# Designing a minibinder against a phage terminase small subunit

The target is a phage terminase small subunit from Bacillales.

Target sequence: MAKEKKMSFDERRKQEEQKLWEALAELSDNKKKVVEKTVIDAAFKSVQLEDLHAVIEAEGVVEEYQNGSNQSGRKVSSNVQVYNSMDKSYQSQVKILLDALPKDVIKDDDDGFDDFVADK

Starting binder sequence: SGEERRELEELLRELERRFALLRRRAREIREAERREKDPERRIRLHVEANRVYYQVLQVRLAMAAARRALRFGGRFGFSRFYERARRAIR

Structure prediction before any mutation:
Amino acid sequence: MAKEKKMSFDERRKQEEQKLWEALAELSDNKKKVVEKTVIDAAFKSVQLEDLHAVIEAEGVVEEYQNGSNQSGRKVSSNVQVYNSMDKSYQSQVKILLDALPKDVIKDDDDGFDDFVADK
Amino acid sequence: SGEERRELEELLRELERRFALLRRRAREIREAERREKDPERRIRLHVEANRVYYQVLQVRLAMAAARRALRFGGRFGFSRFYERARRAIR
């Protein structure tokens, strides 16, 4: 049976940051400095979004409340609201990182990514 | 290094296939979200679509790394770029 790996938040964050730097390895030193905070923030958000998604799966997407003698209401959970806000910020940061990469001279722009991003 | 280049080409093709599948999956979930009338189920679909969208972004970063490794690996060694591309998939 496959063993579950238990990594701390900080270990997972460092792993994600490493993945981003490896994808960006060919940037000049100056460009690496320009995007450094974005890389750190994106790695942090990546791990937080993963954890928050698991919480949403366990606790649901709406919150219930009771008001007096059995009147109840429902609203979008605070976890979903945070998730949506952080996800938008994360997507913007990843796009910044992808845009920082030099464009290939070989035309491979029809991989559908730009259309996918625009359609969102 | 010829074998390393070929391995990297195979990795890139695998990434491209996964990229296409994930993009199709994301569009399907978005379409299901647009048709969904129940507010709670719509929110669940929205969260799942974003999860798949997150995976699309990660695969696209790995593809960019692999493409650059293939372009520049002959000058700088393919093994380092291959390791970077493999880790980006994970």

All structures and binding effects described here are computed by a prediction model, not measured at the bench.

## Trial 1: Val47Gly

Val47, in the binder's second helix, packs against the target's Tyr83. Replacing it with glycine is predicted to diminish binding, so the starting design remains the running best. The variant has no reliable placement on the target. Glycine offers no side chain for packing and tends to loosen helices, and either effect could be responsible.

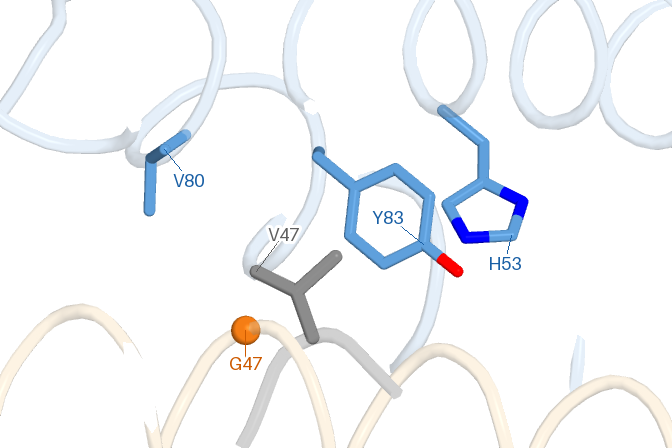
Val47Gly beside the target's His53, Val80 and Tyr83, with the old side chain in gray, the new in orange and target residues in blue. These views use one predicted model apiece and draw its polar contacts as dashes; the description keeps to bonds found in a majority of the models.

## Trial 2: Phe19Lys, Val47Glu and Leu61Lys

The binder's Phe19, in helix 1, touches the target's Asp111. In helix 2, Val47 meets the target's Tyr83, and Leu61 its Ala23, Val94 and Leu98. Together the mutations are expected to hurt, and they are dropped. No dependable complex emerges. Putting charges against nonpolar surface is a plausible cause, though no single mutation can be blamed.

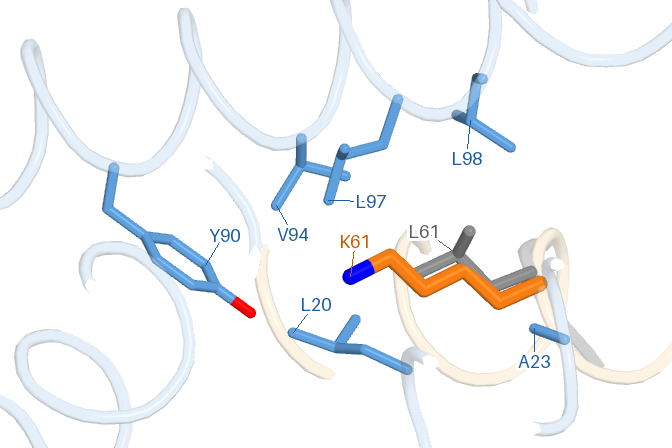
Leu61Lys laid onto the earlier pose, near the target's Leu20, Ala23, Val94 and Leu98.

## Trial 3: Val56Met

Val56, in binder helix 2, has no consistent contact with the target. The methionine variant is predicted to bind worse and is discarded. Its position on the target is uncertain, so contacts cannot explain the loss.

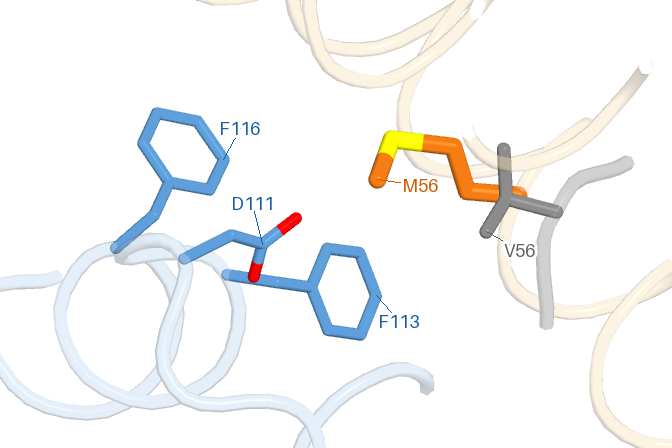
Val56Met near the target's Asp111, Phe113 and Phe116.

## Trial 4: His46Asp

His46, in binder helix 2, only grazes the target's Asn84. Aspartate is predicted to boost binding greatly, and this design becomes the running best.

Asp46 hydrogen bonds to the target's Asn84 and forms a salt bridge with its Lys120. A carboxylate can accept a hydrogen bond from the amide while pairing with the lysine's positive charge, which probably explains the gain. The binder's Tyr54 also gains packing against the target's Leu49 and Glu50, while binder Arg51 loses a salt bridge to target Glu57.

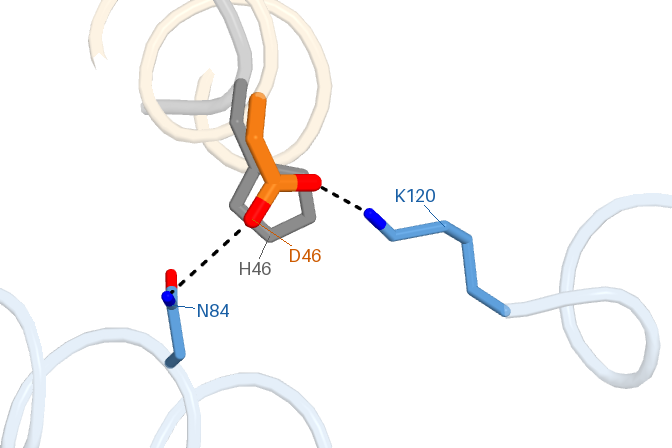
His46Asp with the target's Asn84 and Lys120.

## Trial 5: Asn50Ser, Leu61Phe and Arg87Glu

The binder's Asn50, in helix 2, hydrogen bonds to the target's Asn84 and Lys120 and touches its Asp87. Leu61 rests on the target's Leu20, Val94 and Leu98, and Arg87, in helix 3, skims its Gln18, Lys19 and Glu22. This variant is expected to be a much weaker binder and is set aside. It finds no convincing pose. Shortened polar reach, added bulk or the reversed charge could each contribute.

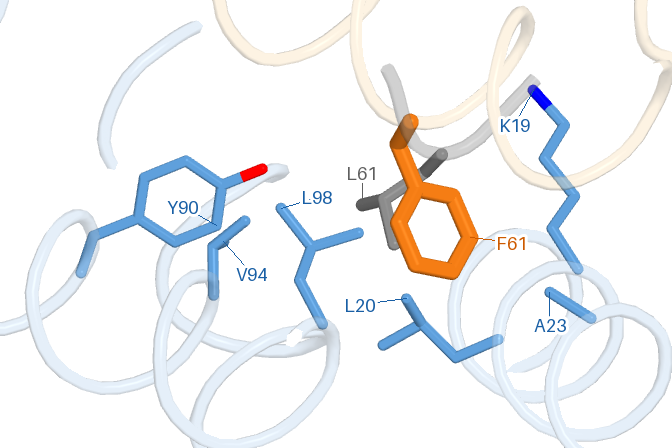
Leu61Phe near the target's Leu20, Ala23, Val94 and Leu98.

## Trial 6: Arg68Ala

Arg68, late in binder helix 2, lies against the target's Ala25 and forms a salt bridge with its Glu26. Alanine is expected to help, and it joins Asp46 in the running best.

Ala68 still touches the target's Glu26. The binder's Leu61 and Ala64 now pack on the target's Ala23, and Phe72 on its Ala25, although Asp46 loses its salt bridge. Removing the long arginine may let the helix settle closer. An exposed ion pair can be worth less than the packing it obstructs.

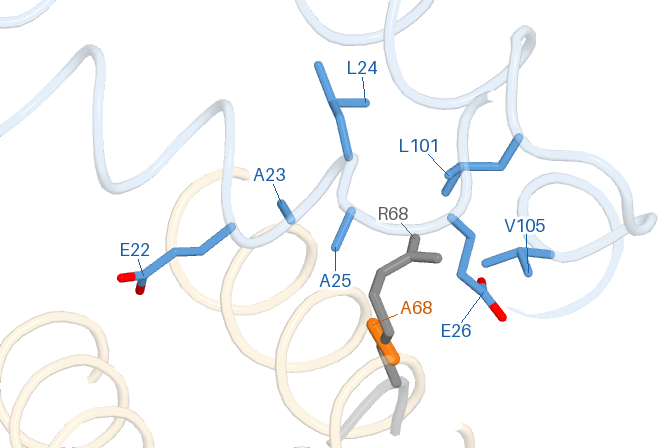
Arg68Ala near the target's Ala23, Ala25 and Glu26.

## Trial 7: Arg84Trp

Arg84, in binder helix 3, brushes the target's Gln15 and Lys19. With tryptophan, predicted binding is about the same, and the running best stands. The ring only skims the target's Gln15, apparently finding nowhere to bury itself.

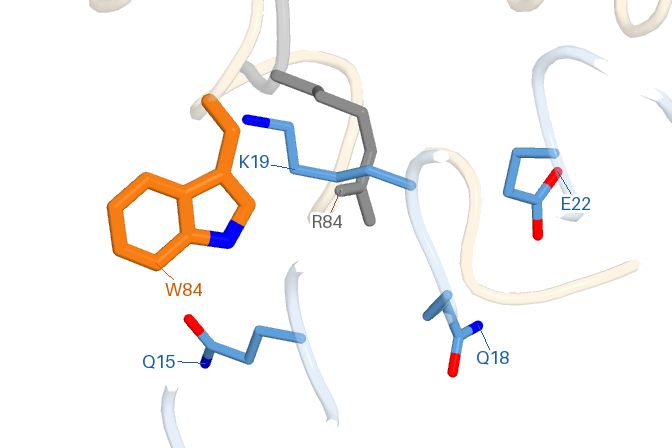
Arg84Trp near the target's Gln15, Gln18, Lys19 and Glu22.

## Trial 8: Ala64Trp

Ala64, in binder helix 2, sits against the target's Ala23. Tryptophan is predicted to diminish binding sharply and is rejected. It reaches the target's Leu101 and Ile106, but binder Leu61 loses target Ala23, and binder Ala68 loses target Glu26. The large ring probably wedges apart surfaces that alanine allows to meet.

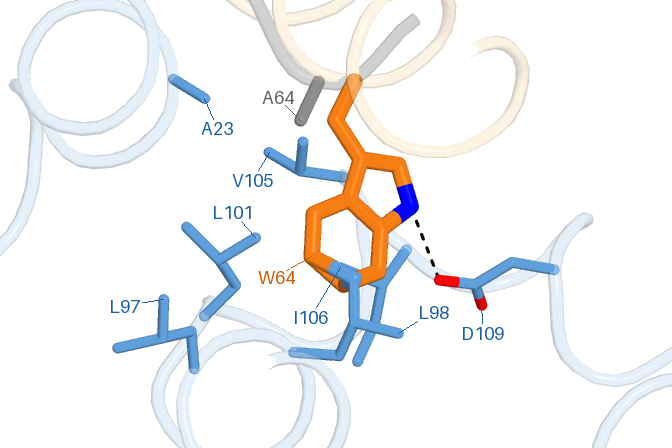
Ala64Trp near the target's Ala23, Leu101 and Ile106.

## Trial 9: Ala68Glu

The binder's Ala68 touches the target's Glu26. Glutamate leaves predicted binding essentially unchanged, so alanine stays. Glu68 keeps that contact despite the like charges, while the binder shifts and its Asp46 and Asn50 lose their hydrogen bonds to the target's Asn84. Since both alanine and glutamate serve, shedding arginine seems to matter more than having a tiny side chain.

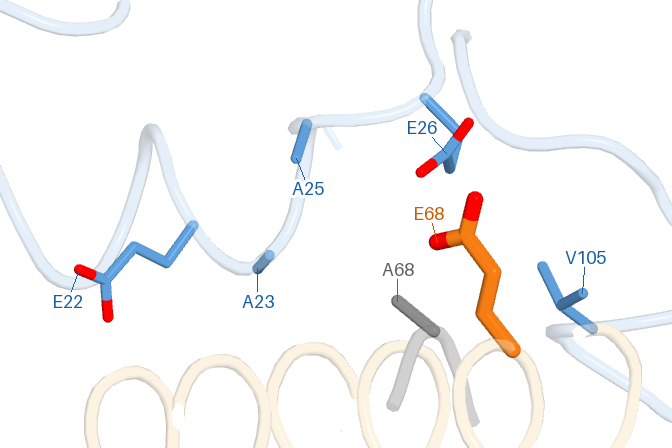
Ala68Glu near the target's Glu22, Ala25 and Glu26.

## Trial 10: Arg84Asn

The binder's Arg84 makes only glancing contact with the target's Gln15 and Lys19. Asparagine is expected neither to help nor to hurt, and is not adopted. It has no lasting target contact, which suggests that this position contributes little.

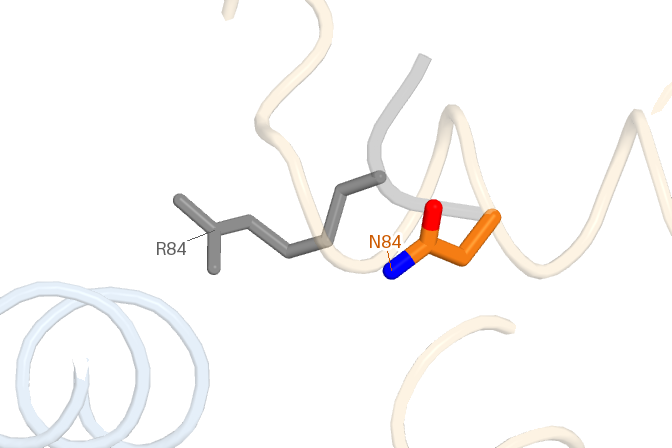
Arg84Asn with the old binder laid onto the new pose, and no target residue close enough to draw.

## Trial 11: Tyr53Glu

Tyr53, in binder helix 2, packs against the target's Gln91 and Val117. The glutamate variant is predicted to bind about as well, leaving the running best in place. Glu53 hardly reaches the target's Gln91, while binder Asn50 gains contact with target Tyr83. The aromatic ring appears dispensable.

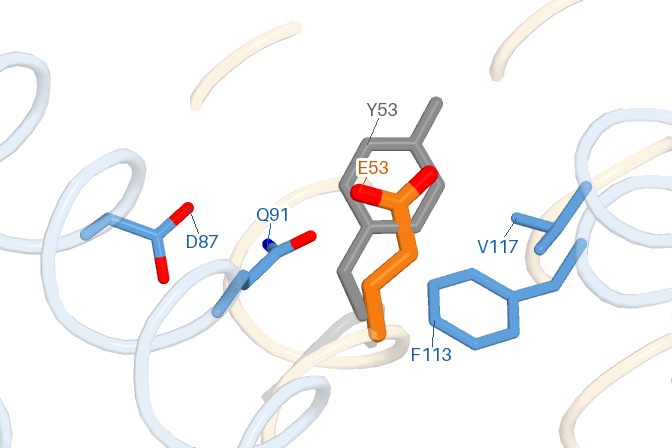
Tyr53Glu near the target's Asp87, Gln91, Phe113 and Val117.

## Trial 12: Val56Ile, Arg67His and Arg71Tyr

In binder helix 2, Val56 now touches the target's Phe113, while Arg67 and Arg71 form salt bridges with its Asp109 and Glu26, respectively. The combination makes no clear difference to predicted binding and is not kept.

The binder shifts, with Ile56 on the target's Phe116, His67 on its Ile106 and Tyr71 lacking a regular partner. Either the salt bridges are worth little or the new packing offsets their loss.

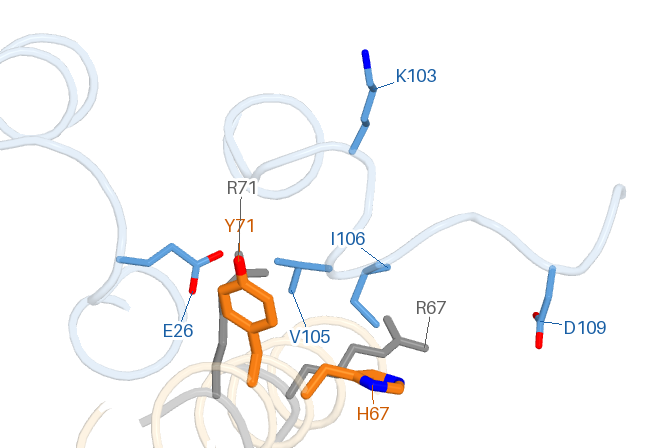
Arg67His and Arg71Tyr near the target's Glu26, Ile106 and Asp109.

## Trial 13: Leu61Phe

The binder's Leu61 nestles among the target's Leu20, Ala23 and Val94. With phenylalanine as the only mutation, the design is predicted to bind far worse, and leucine is retained.

Phe61 touches the target's Leu20, Ala23, Leu24, Leu97 and Leu98. However, the binder's Ala64 and Ala68 lose their packing, and Asp46 loses its hydrogen bond. The rigid ring likely suits the patch in chemistry but not in shape, disturbing the helix around it. It may also account for the result of trial 5.

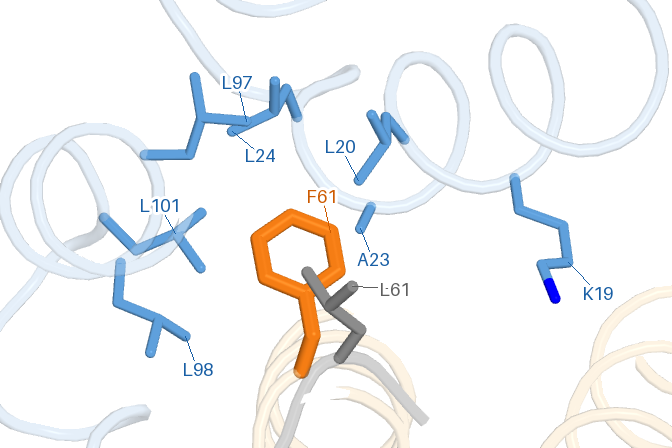
Leu61Phe among the target's Leu20, Ala23, Leu24, Leu97 and Leu98.

## Trial 14: Arg51Glu

Arg51, in binder helix 2, leans on the target's His53. Reversing its charge has no appreciable predicted effect, so the running best is unchanged. Glu51 still packs on the target's His53 and adds hydrogen bonding to its Tyr83. The sign of the charge seems unimportant here.

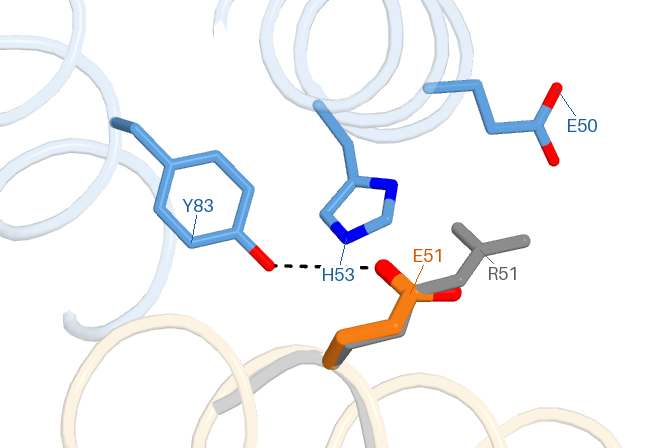
Arg51Glu with the target's Glu50, His53 and Tyr83.

## Trial 15: Arg51Trp, Arg60Leu and Phe72Leu

All three sit in binder helix 2. Arg51 touches the target's His53, and Phe72 its Ala25. Arg60 lies along the target's Leu98, Asp109 and Asp110, forming a salt bridge with the last. The set is predicted to boost binding and enters the running best.

Trp51 packs on the target's Glu50 and His53, with a backbone hydrogen bond involving its Tyr83. Leu60 meets the target's Leu98 and Phe113, and Leu72 keeps the contact with its Ala25. Binder Asp46 loses its hydrogen bond to target Asn84, while binder Asn50 gains one to target Lys120. Trading flexible, charged arginines for nonpolar packing plausibly helps, but the credit belongs to the group.

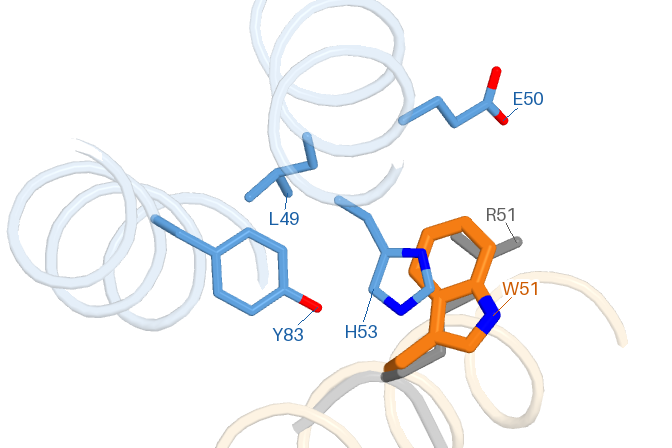
Arg51Trp with the target's Leu49, Glu50, His53 and Tyr83.

## Trial 16: Tyr54Ile

Tyr54, in binder helix 2, hydrogen bonds to the target's Ser46 and Glu50 and packs on its Leu49 and Tyr90. Isoleucine is expected to give a comparable binder and is not carried forward. It preserves the packing on Leu49 and Tyr90 without the hydrogen bonds, and binder Asn50 loses its own too. Nonpolar contact may be what counts at position 54.

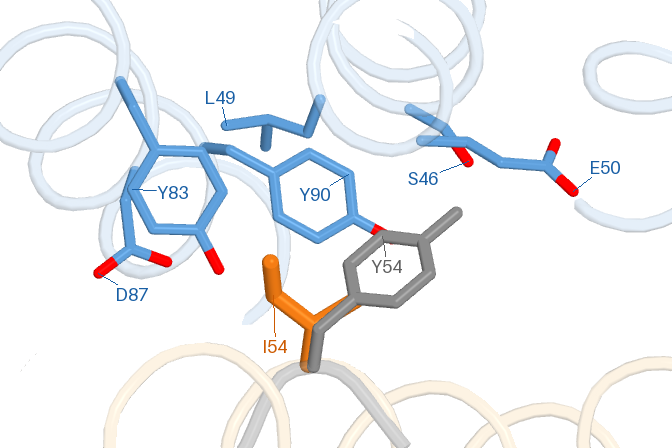
Tyr54Ile near the target's Ser46, Leu49, Glu50 and Tyr90.

## Trial 17: Ala26Val, Asn50Ser and Arg84Asn

The binder's Ala26, in helix 1, touches the target's Phe116, and Arg84 grazes its Gln15. Binder Asn50 packs on the target's Tyr83 and Asp87 and hydrogen bonds to its Asn84 and Lys120. Predicted binding holds roughly level, and none of the mutations is kept.

Ser50 retains only the packing on the target's Tyr83, while the other new side chains make no persistent contact. The asparagine's hydrogen bonds therefore look nonessential in this setting.

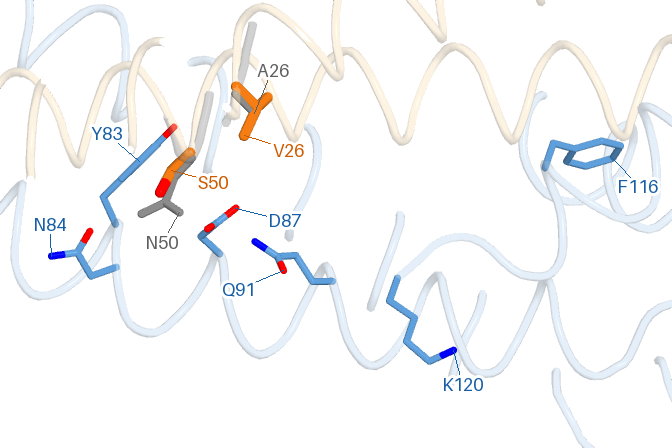
Asn50Ser and Ala26Val near the target's Tyr83, Asn84, Phe116 and Lys120.

## Trial 18: Arg84Asn

This mutation is now made on the design carrying Trp51, Leu60 and Leu72, where binder Arg84 just reaches the target's Gln15. Binding is predicted to stay much as it is, so arginine remains. The asparagine again has no stable partner, as would be expected at the edge of an interface.

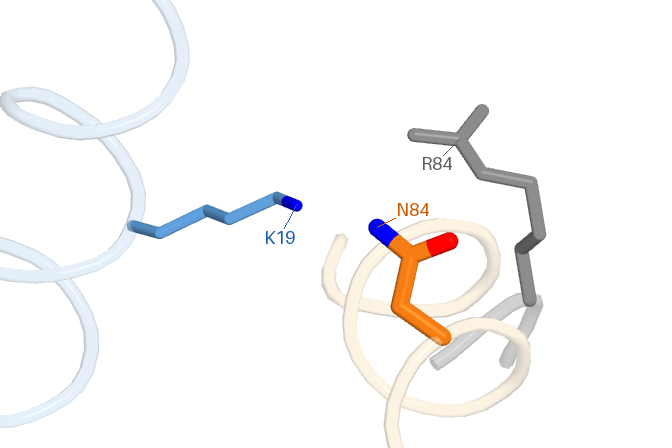
Arg84Asn near the target's Lys19, with the old binder laid onto the new pose.

## Trial 19: Tyr53Gln

The binder's Tyr53 now packs against the target's Gln91, Phe113, Phe116 and Val117. Glutamine is predicted to bind neither better nor worse and is not taken up. It touches the target's Phe116 and hydrogen bonds to the backbone of its Gly112. Together with trial 11, this suggests that a well-connected residue can still be replaceable.

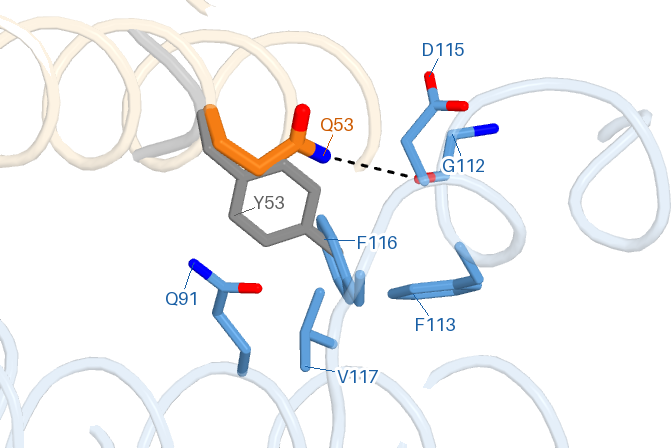
Tyr53Gln near the target's Gln91, Gly112, Phe113, Phe116 and Val117.

## The resulting design

The overall best is the design from trial 15, carrying His46Asp, Arg51Trp, Arg60Leu, Arg68Ala and Phe72Leu. It is expected to be a much stronger binder than the starting design, and its interface is predicted with confidence.

Final binder sequence: SGEERRELEELLRELERRFALLRRRAREIREAERREKDPERRIRLDVEANWVYYQVLQVLLAMAAARAALRLGGRFGFSRFYERARRAIR

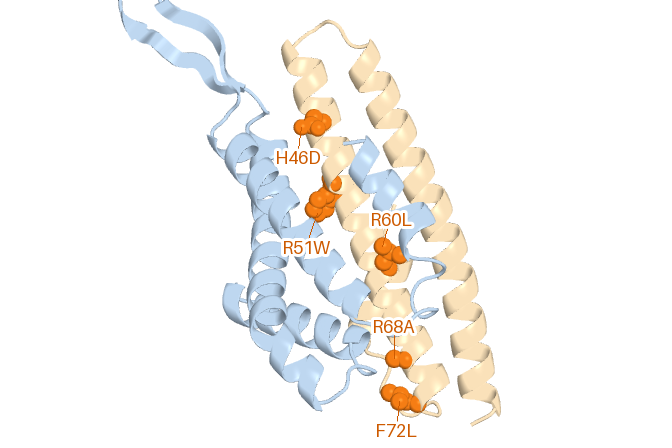
The final complex, with the target in pale blue, the binder in pale orange and side chains that differ from the start as orange spheres.

## What this target wants from a binder

The predictions favor an interface carried by binder helix 2, with well-fitted nonpolar side chains along it. Leu61 suits the target's Leu20, Ala23, Val94 and Leu98. Next to it, binder Leu57 and Leu60 pack toward the target's Tyr90, Leu98 and Phe113, although Leu57 is never varied. Position 64 appears to need a small residue against the target's Ala23, and valine is preferred to glycine at 47, near the target's Val80 and Tyr83.

The clearest predicted gain comes from aspartate at binder position 46, beside the target's Asn84 and Lys120. At binder position 68, alanine or glutamate is favored over arginine. Trp51, Leu60 and Leu72 are supported only as a set. Binder positions 53 and 84 accept varied chemistry, and 54 takes isoleucine about as well as tyrosine.

The predictions argue against phenylalanine at 61, tryptophan at 64, glycine at 47, methionine at 56, and placing charges at 19, 47 and 61 together. Overall, they favor side chains that let the whole helix lie against the target over those that add local contacts at their neighbors' expense.